Shaping a minibinder against a citrus Bet v I/major latex protein

The surface in question is mostly β-sheet, with a little helix and loop at its margins, and it mixes aliphatic side chains with acidic and basic ones. It belongs to a Bet v I/major latex protein domain-containing protein from Citrus.

Target sequence: MKNMKGQVVLNLPAEKAWEMYRNNEIISKINPEMLAHAEYIQGDGSPGSLRLFKLGPAVHSYVKESIEKIEGVETGRSVTYLVVDGELKGIYDPYRVTISFTPVEGKQDEMCIAEWAAEFEPLTTSTPAPEKARDAALGFLKCFDKFQLSY

Starting binder, 90 residues: MSAAFERLREELLRLRNREVDMQAVYREYPDGSALIIVLFEAGDTSMFFRLSYGDEDFEDFEDFLEAAAERVEERYEIFLARLRRRRRRR

Co-folded model of the target and the binder:
């Protein structure tokens, strides 16, 4: 079992980033060129739920959709999921990701650290580590900085 | 409710064993379309399939349910073959 991690600083509070990530109506509006649709096709986001992402045109040469089984949730902090269908399932099996948002001490009203952490097994020995998936995920998370929540 | 849906349920029950977990989900959408999803899991190995009603693939709901029942068994056998290959290569 192999591992890869990456992180990016977001200029918003961890709890707001968490809400944006976990809410299907919000996450699908942040950058539709990267992620166009989000839906729980089973469950409500708790462990055992299935979440469908339909990706946007900017990433279609790599991934068009992904179905994630939610394995664990630390509310306000992290979610762990297993990819069970989609293009990445045909490259890495298993492919398990934890997305987390950590407040920055002393600046918890202004910023957080978003982390992407993957556990994976490439299907072939020539399959590279999932750097493209990492870069896409972190790039999308960074888009949270420019999105203004409408309440 | 239909005989074909009962066949899908019976197929899932027949395929159960202590080594393989199975989940089957049926969803209907407001536009009249429907979705069947089956997920097979054993340890870190999984297999997912999806069958949709209300697009080009199916025009008859009963045909959709019968196709789903048939594909569950087909996909389960593929999953078992994948498990056997992984055990031999560990």

All structures and outcomes here are computed, and none is measured. Each step makes one or more swaps in the running best, initially the starting binder, which has no reliable pose on the target.

The first step is R50A, in the binder's third strand, where the arginine has no assignable partner. The complex is predicted to form less readily. The pose remains uncertain, so contacts cannot say why.

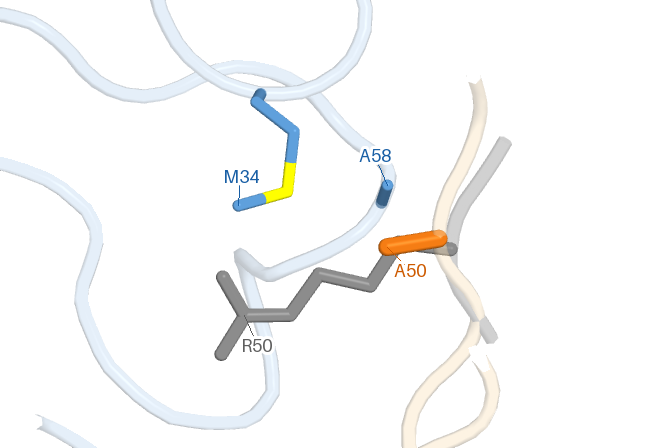
R50A near target M34 and A58, with the old binder laid onto the new pose; old side chains are gray, new ones orange and target residues blue. Throughout, dashed lines are the polar contacts of just the one model drawn; some don't hold up in repeat predictions, and the text doesn't count them.

Next is R27W, in the first strand, again with no known partner. The modelled interface becomes weaker. There is still no dependable pose to interpret.

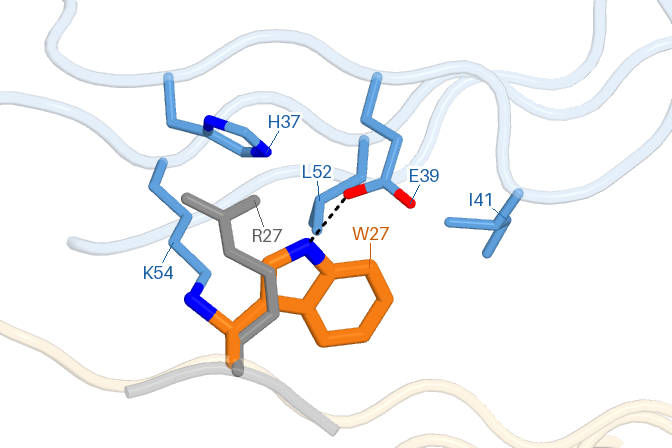
R27W near target E39, I41 and L52, with the old binder laid onto the new pose.

F48L replaces a third-strand phenylalanine whose contacts are likewise undefined. The swap is predicted to be highly favorable for binding and is carried forward. A credible pose appears, with the leucine against target I67 and D85. A smaller, branched side chain probably lets the binder's sheet settle where the ring fitted poorly.

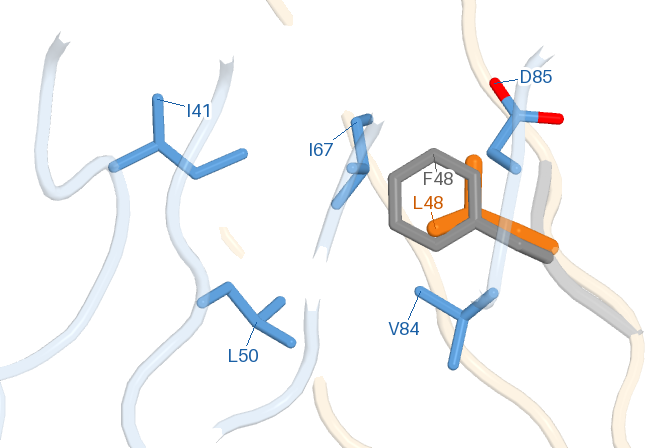
F48L with target I67, V84 and D85.

R27M, S46R and R86H come together. Binder R27 pairs with target E39, hydrogen-bonds to the backbone of Y40 and I41, and rests on I41. Binder S46, in the third strand, hydrogen-bonds to target K89, and R86, in the second helix, pairs with target D93. The variant is predicted to be far inferior to the running best. Methionine keeps only the I41 packing, histidine finds no steady partner, and the new arginine lies on target L82 near the like-charged R96. Lost salt bridges and repulsion could both contribute.

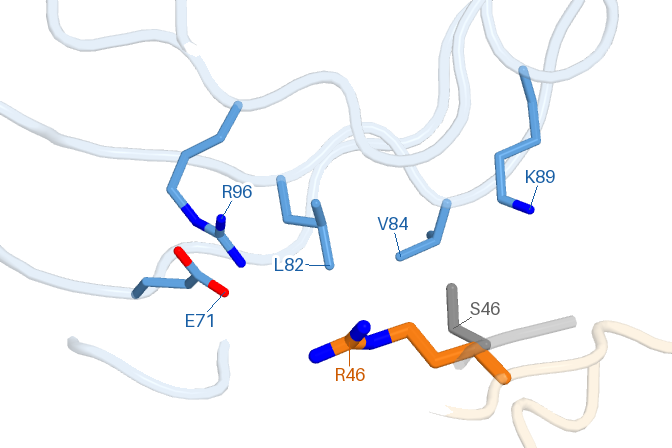
S46R with target L82, K89 and R96.

D21K reverses the charge of a first-strand residue with no steady target contact. The complex is predicted to form more readily, and the swap is kept. The lysine has no steady partner either, but binder Q23 now packs on target Q42 and hydrogen-bonds to K69 and the G48 backbone. The benefit seems indirect.

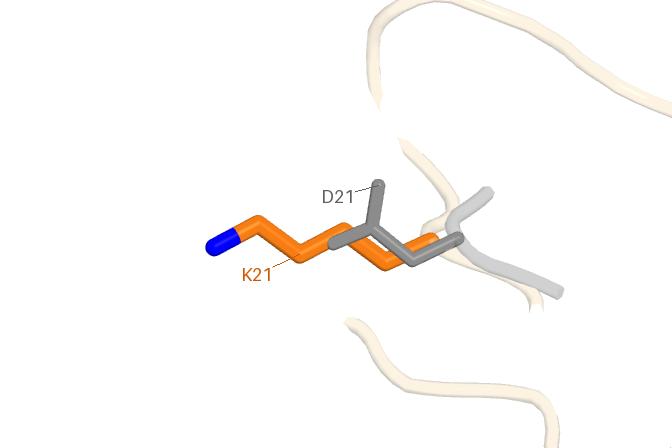
D21K, with no target residue close enough to draw.

The next step combines I37F, D44E and R50M. Binder I37, in the second strand, grazes target I41, L50 and I67; loop residue D44 brushes target M1, D93, P94 and R96; and R50 forms salt bridges with target E65 and D85. The modelled interface becomes much weaker, and the pose is no longer reliable. Removing the charge between those acids is a plausible cause, though the added ring could also crowd the interface.

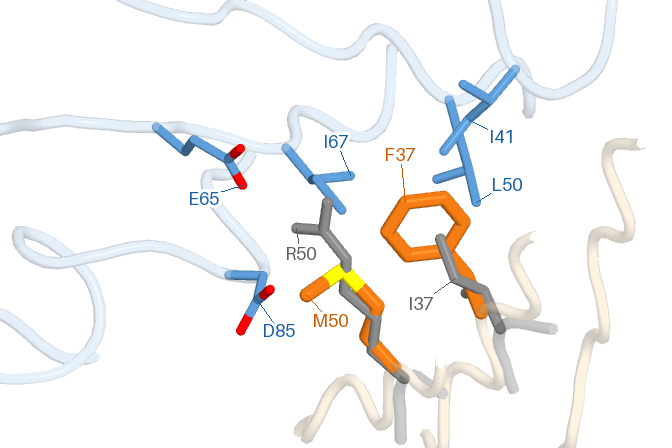
R50M and I37F near target L50, E65, I67 and D85, with the variant laid onto the earlier pose.

Y29V removes a first-strand tyrosine that rests on and hydrogen-bonds to target E39. It is predicted to be about neutral for binding and is not kept. Valine makes no steady contact and binder R27 loses its bonds to the target backbone, but binder D44 gains a salt bridge with target R96, perhaps compensating.

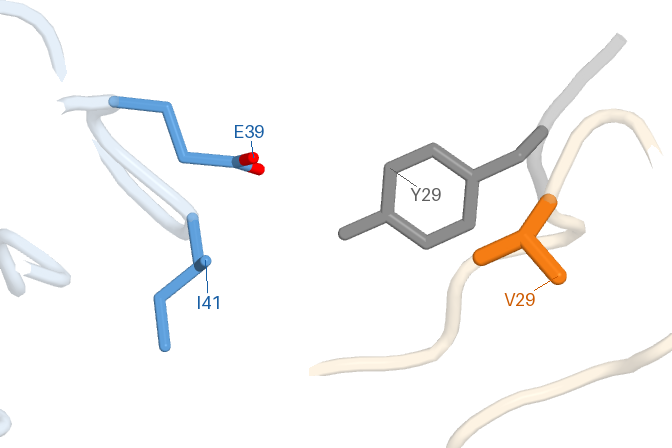
Y29V with target E39 and I41.

Q23I, V25D and R27E all alter the first strand. Binder Q23 bonds to target Q42, G48 and K69, V25 packs on Q42, and R27 holds the target's E39 to I41 stretch. The variant is predicted to be far inferior to the running best, and has no trustworthy pose. Isoleucine cannot replace glutamine's side-chain hydrogen bonds, and the new acids probably repel target E39, but the effects cannot be separated.

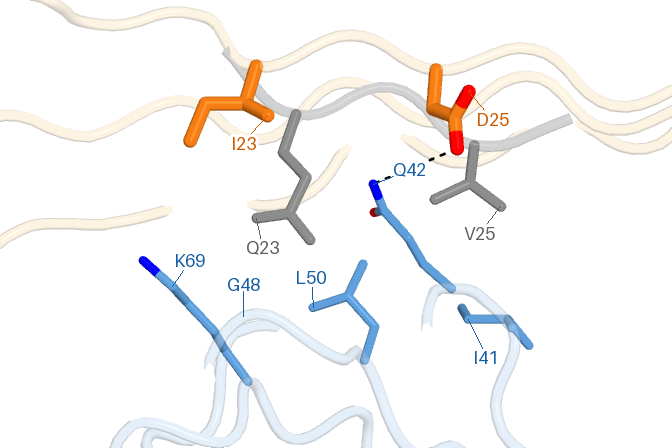
Q23I and V25D with target Q42, G48 and K69.

R27F, D44A and L48A replace the arginine at target E39, the lightly touching loop aspartate, and the leucine on target I67 and D85. The complex is predicted to form far less readily. No convincing pose survives, possibly because charge pairing and packing are lost together.

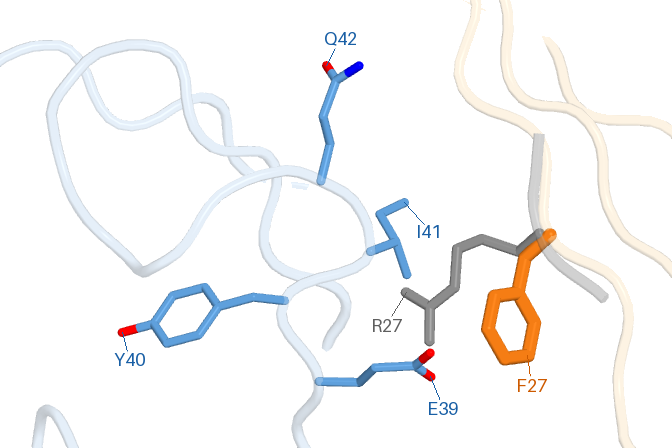
R27F near target E39, Y40 and I41, with the variant laid onto the earlier pose.

Then come L39M, R50A and R86A. Binder L39, in the second strand, sits on target V84, while the arginines pair with target E65 and D85, and with D93, respectively. The modelled interface becomes much weaker, with an uncertain pose. Leaving those acids unpartnered is the likeliest explanation, although no swap is isolated here.

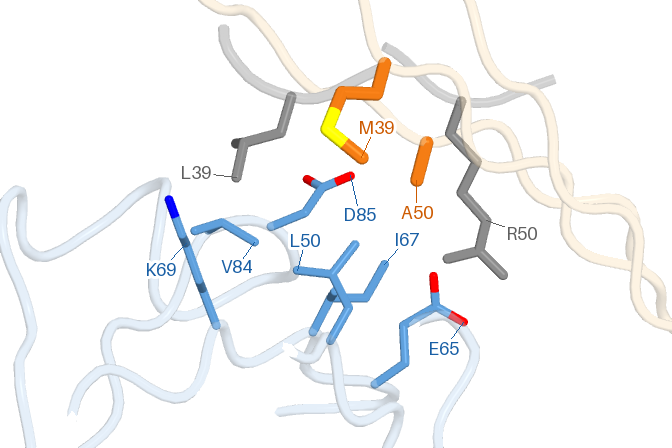
R50A and L39M with target E65, V84 and D85.

L48F restores the original ring in place of the leucine on target I67 and D85. It is predicted to be highly unfavorable for binding. Phenylalanine keeps those partners and adds target V84, yet binder Q23 loses its hold on target Q42 and K69. The extra bulk probably shifts the binder at the first strand's expense.

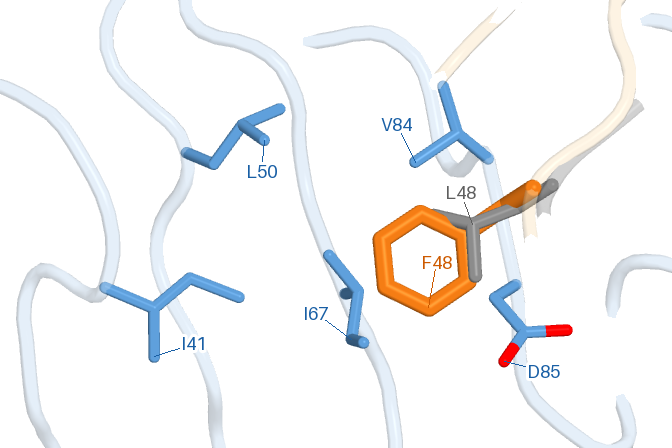
L48F with target I67, V84 and D85.

V25Y enlarges the valine resting on target Q42. The variant is predicted to be inferior to the running best. Tyrosine reaches target L50 as well as Q42, but binder Q23 lets go of Q42 and the G48 backbone, and binder K21 nears the like-charged target K69. The ring apparently displaces its neighbors.

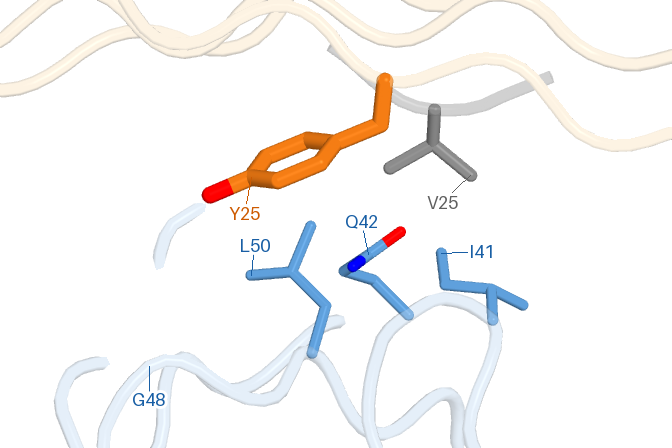
V25Y with target Q42, G48 and L50.

L48A, now alone, trims the leucine on target I67 and D85. The complex is predicted to form less readily. Alanine touches only D85, and binder Q23 loses its bonds to target G48 and K69. With phenylalanine seemingly too large and alanine too small, leucine looks the right size.

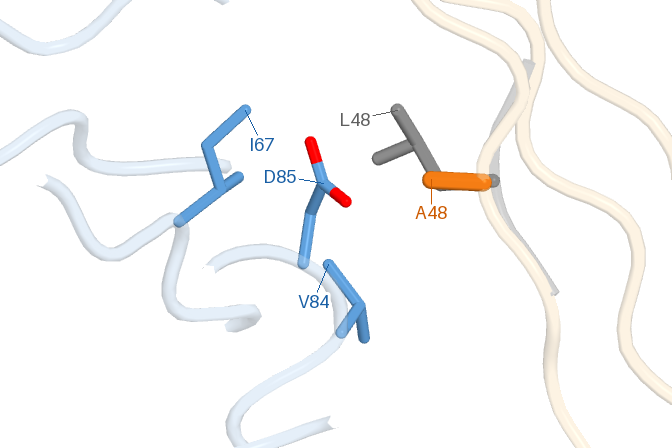
L48A with target I67, V84 and D85.

I37T puts a hydroxyl where isoleucine grazes target I41, L50 and I67. The modelled interface is neither clearly stronger nor weaker, and the running best stands. Threonine hydrogen-bonds to target Q42, while binder A24 loses its bond to Q42 and Q23 its bond to target K69. This looks like an even exchange.

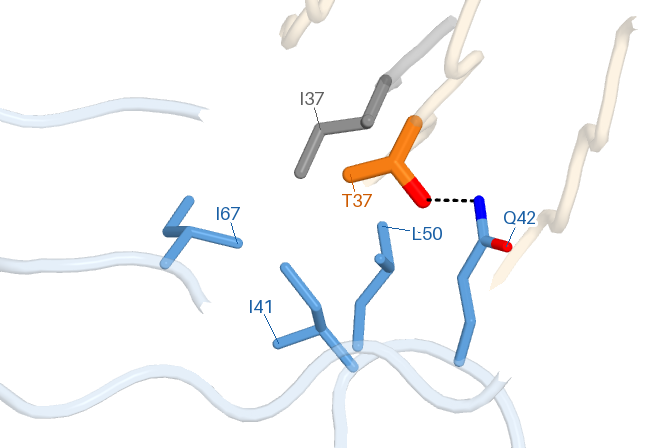
I37T with target I41, Q42 and L50.

R27K, D44N and R82K arrive together. Binder R27 holds target E39, Y40 and I41, D44 lightly touches the region around target D93, and R82, in the second helix, pairs with D93. The set is predicted to be favorable for binding and is kept. K27 retains only the E39 salt bridge, N44 remains peripheral, and K82 still pairs with D93, though near target K89. Preserving the charge pairs probably makes these swaps tolerable, but the contacts do not explain the gain.

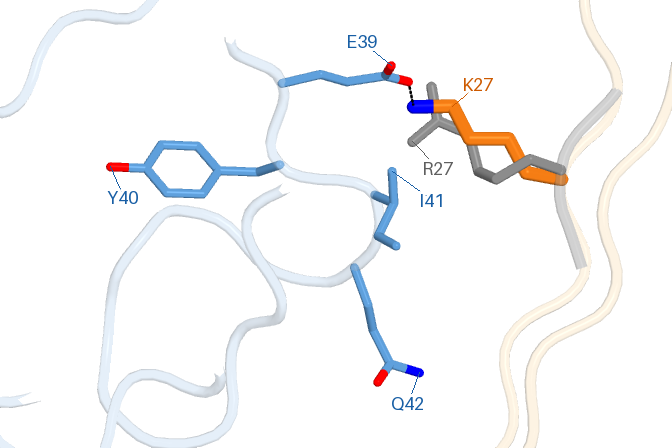
R27K with target E39, Y40 and I41.

That design is the overall best, carrying F48L, D21K, R27K, D44N and R82K. It has a confidently modelled interface and is predicted to bind far better than the start.

Final binder: MSAAFERLREELLRLRNREVKMQAVYKEYPDGSALIIVLFEAGNTSMLFRLSYGDEDFEDFEDFLEAAAERVEERYEIFLAKLRRRRRRR

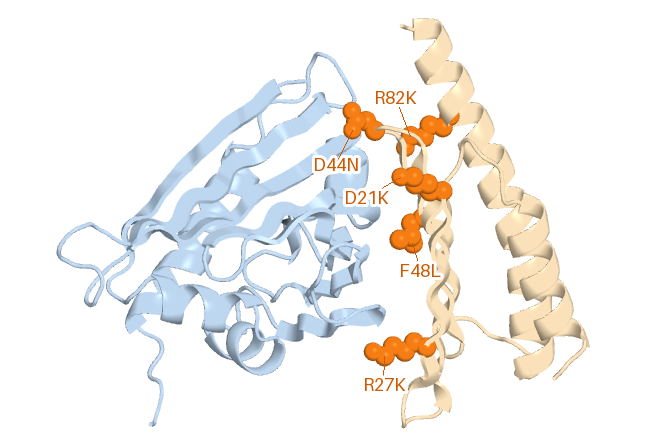
The final complex, with the target pale blue, the binder pale orange and side chains changed from the start as orange spheres.

For this target, the predictions most clearly favor a mid-sized aliphatic residue at binder position 48, leucine over target I67, V84 and D85, with binder L39 also on V84. Around it they favor positive side chains facing the target's acids: 27 at E39, 50 at E65 and D85, and 82 and 86 at D93, although that evidence comes largely from combined swaps. Glutamine at 23 and a compact valine at 25 suit the region around target Q42, lysine at 21 appears to help indirectly, and binder S46 and E41 meet target K89 and K69. Positions 29 and 37 tolerate the valine and threonine tried there. The predictions argue against aromatic bulk at 25 or 48, alanine at 48, and stripping or reversing the charges opposite the target's acids.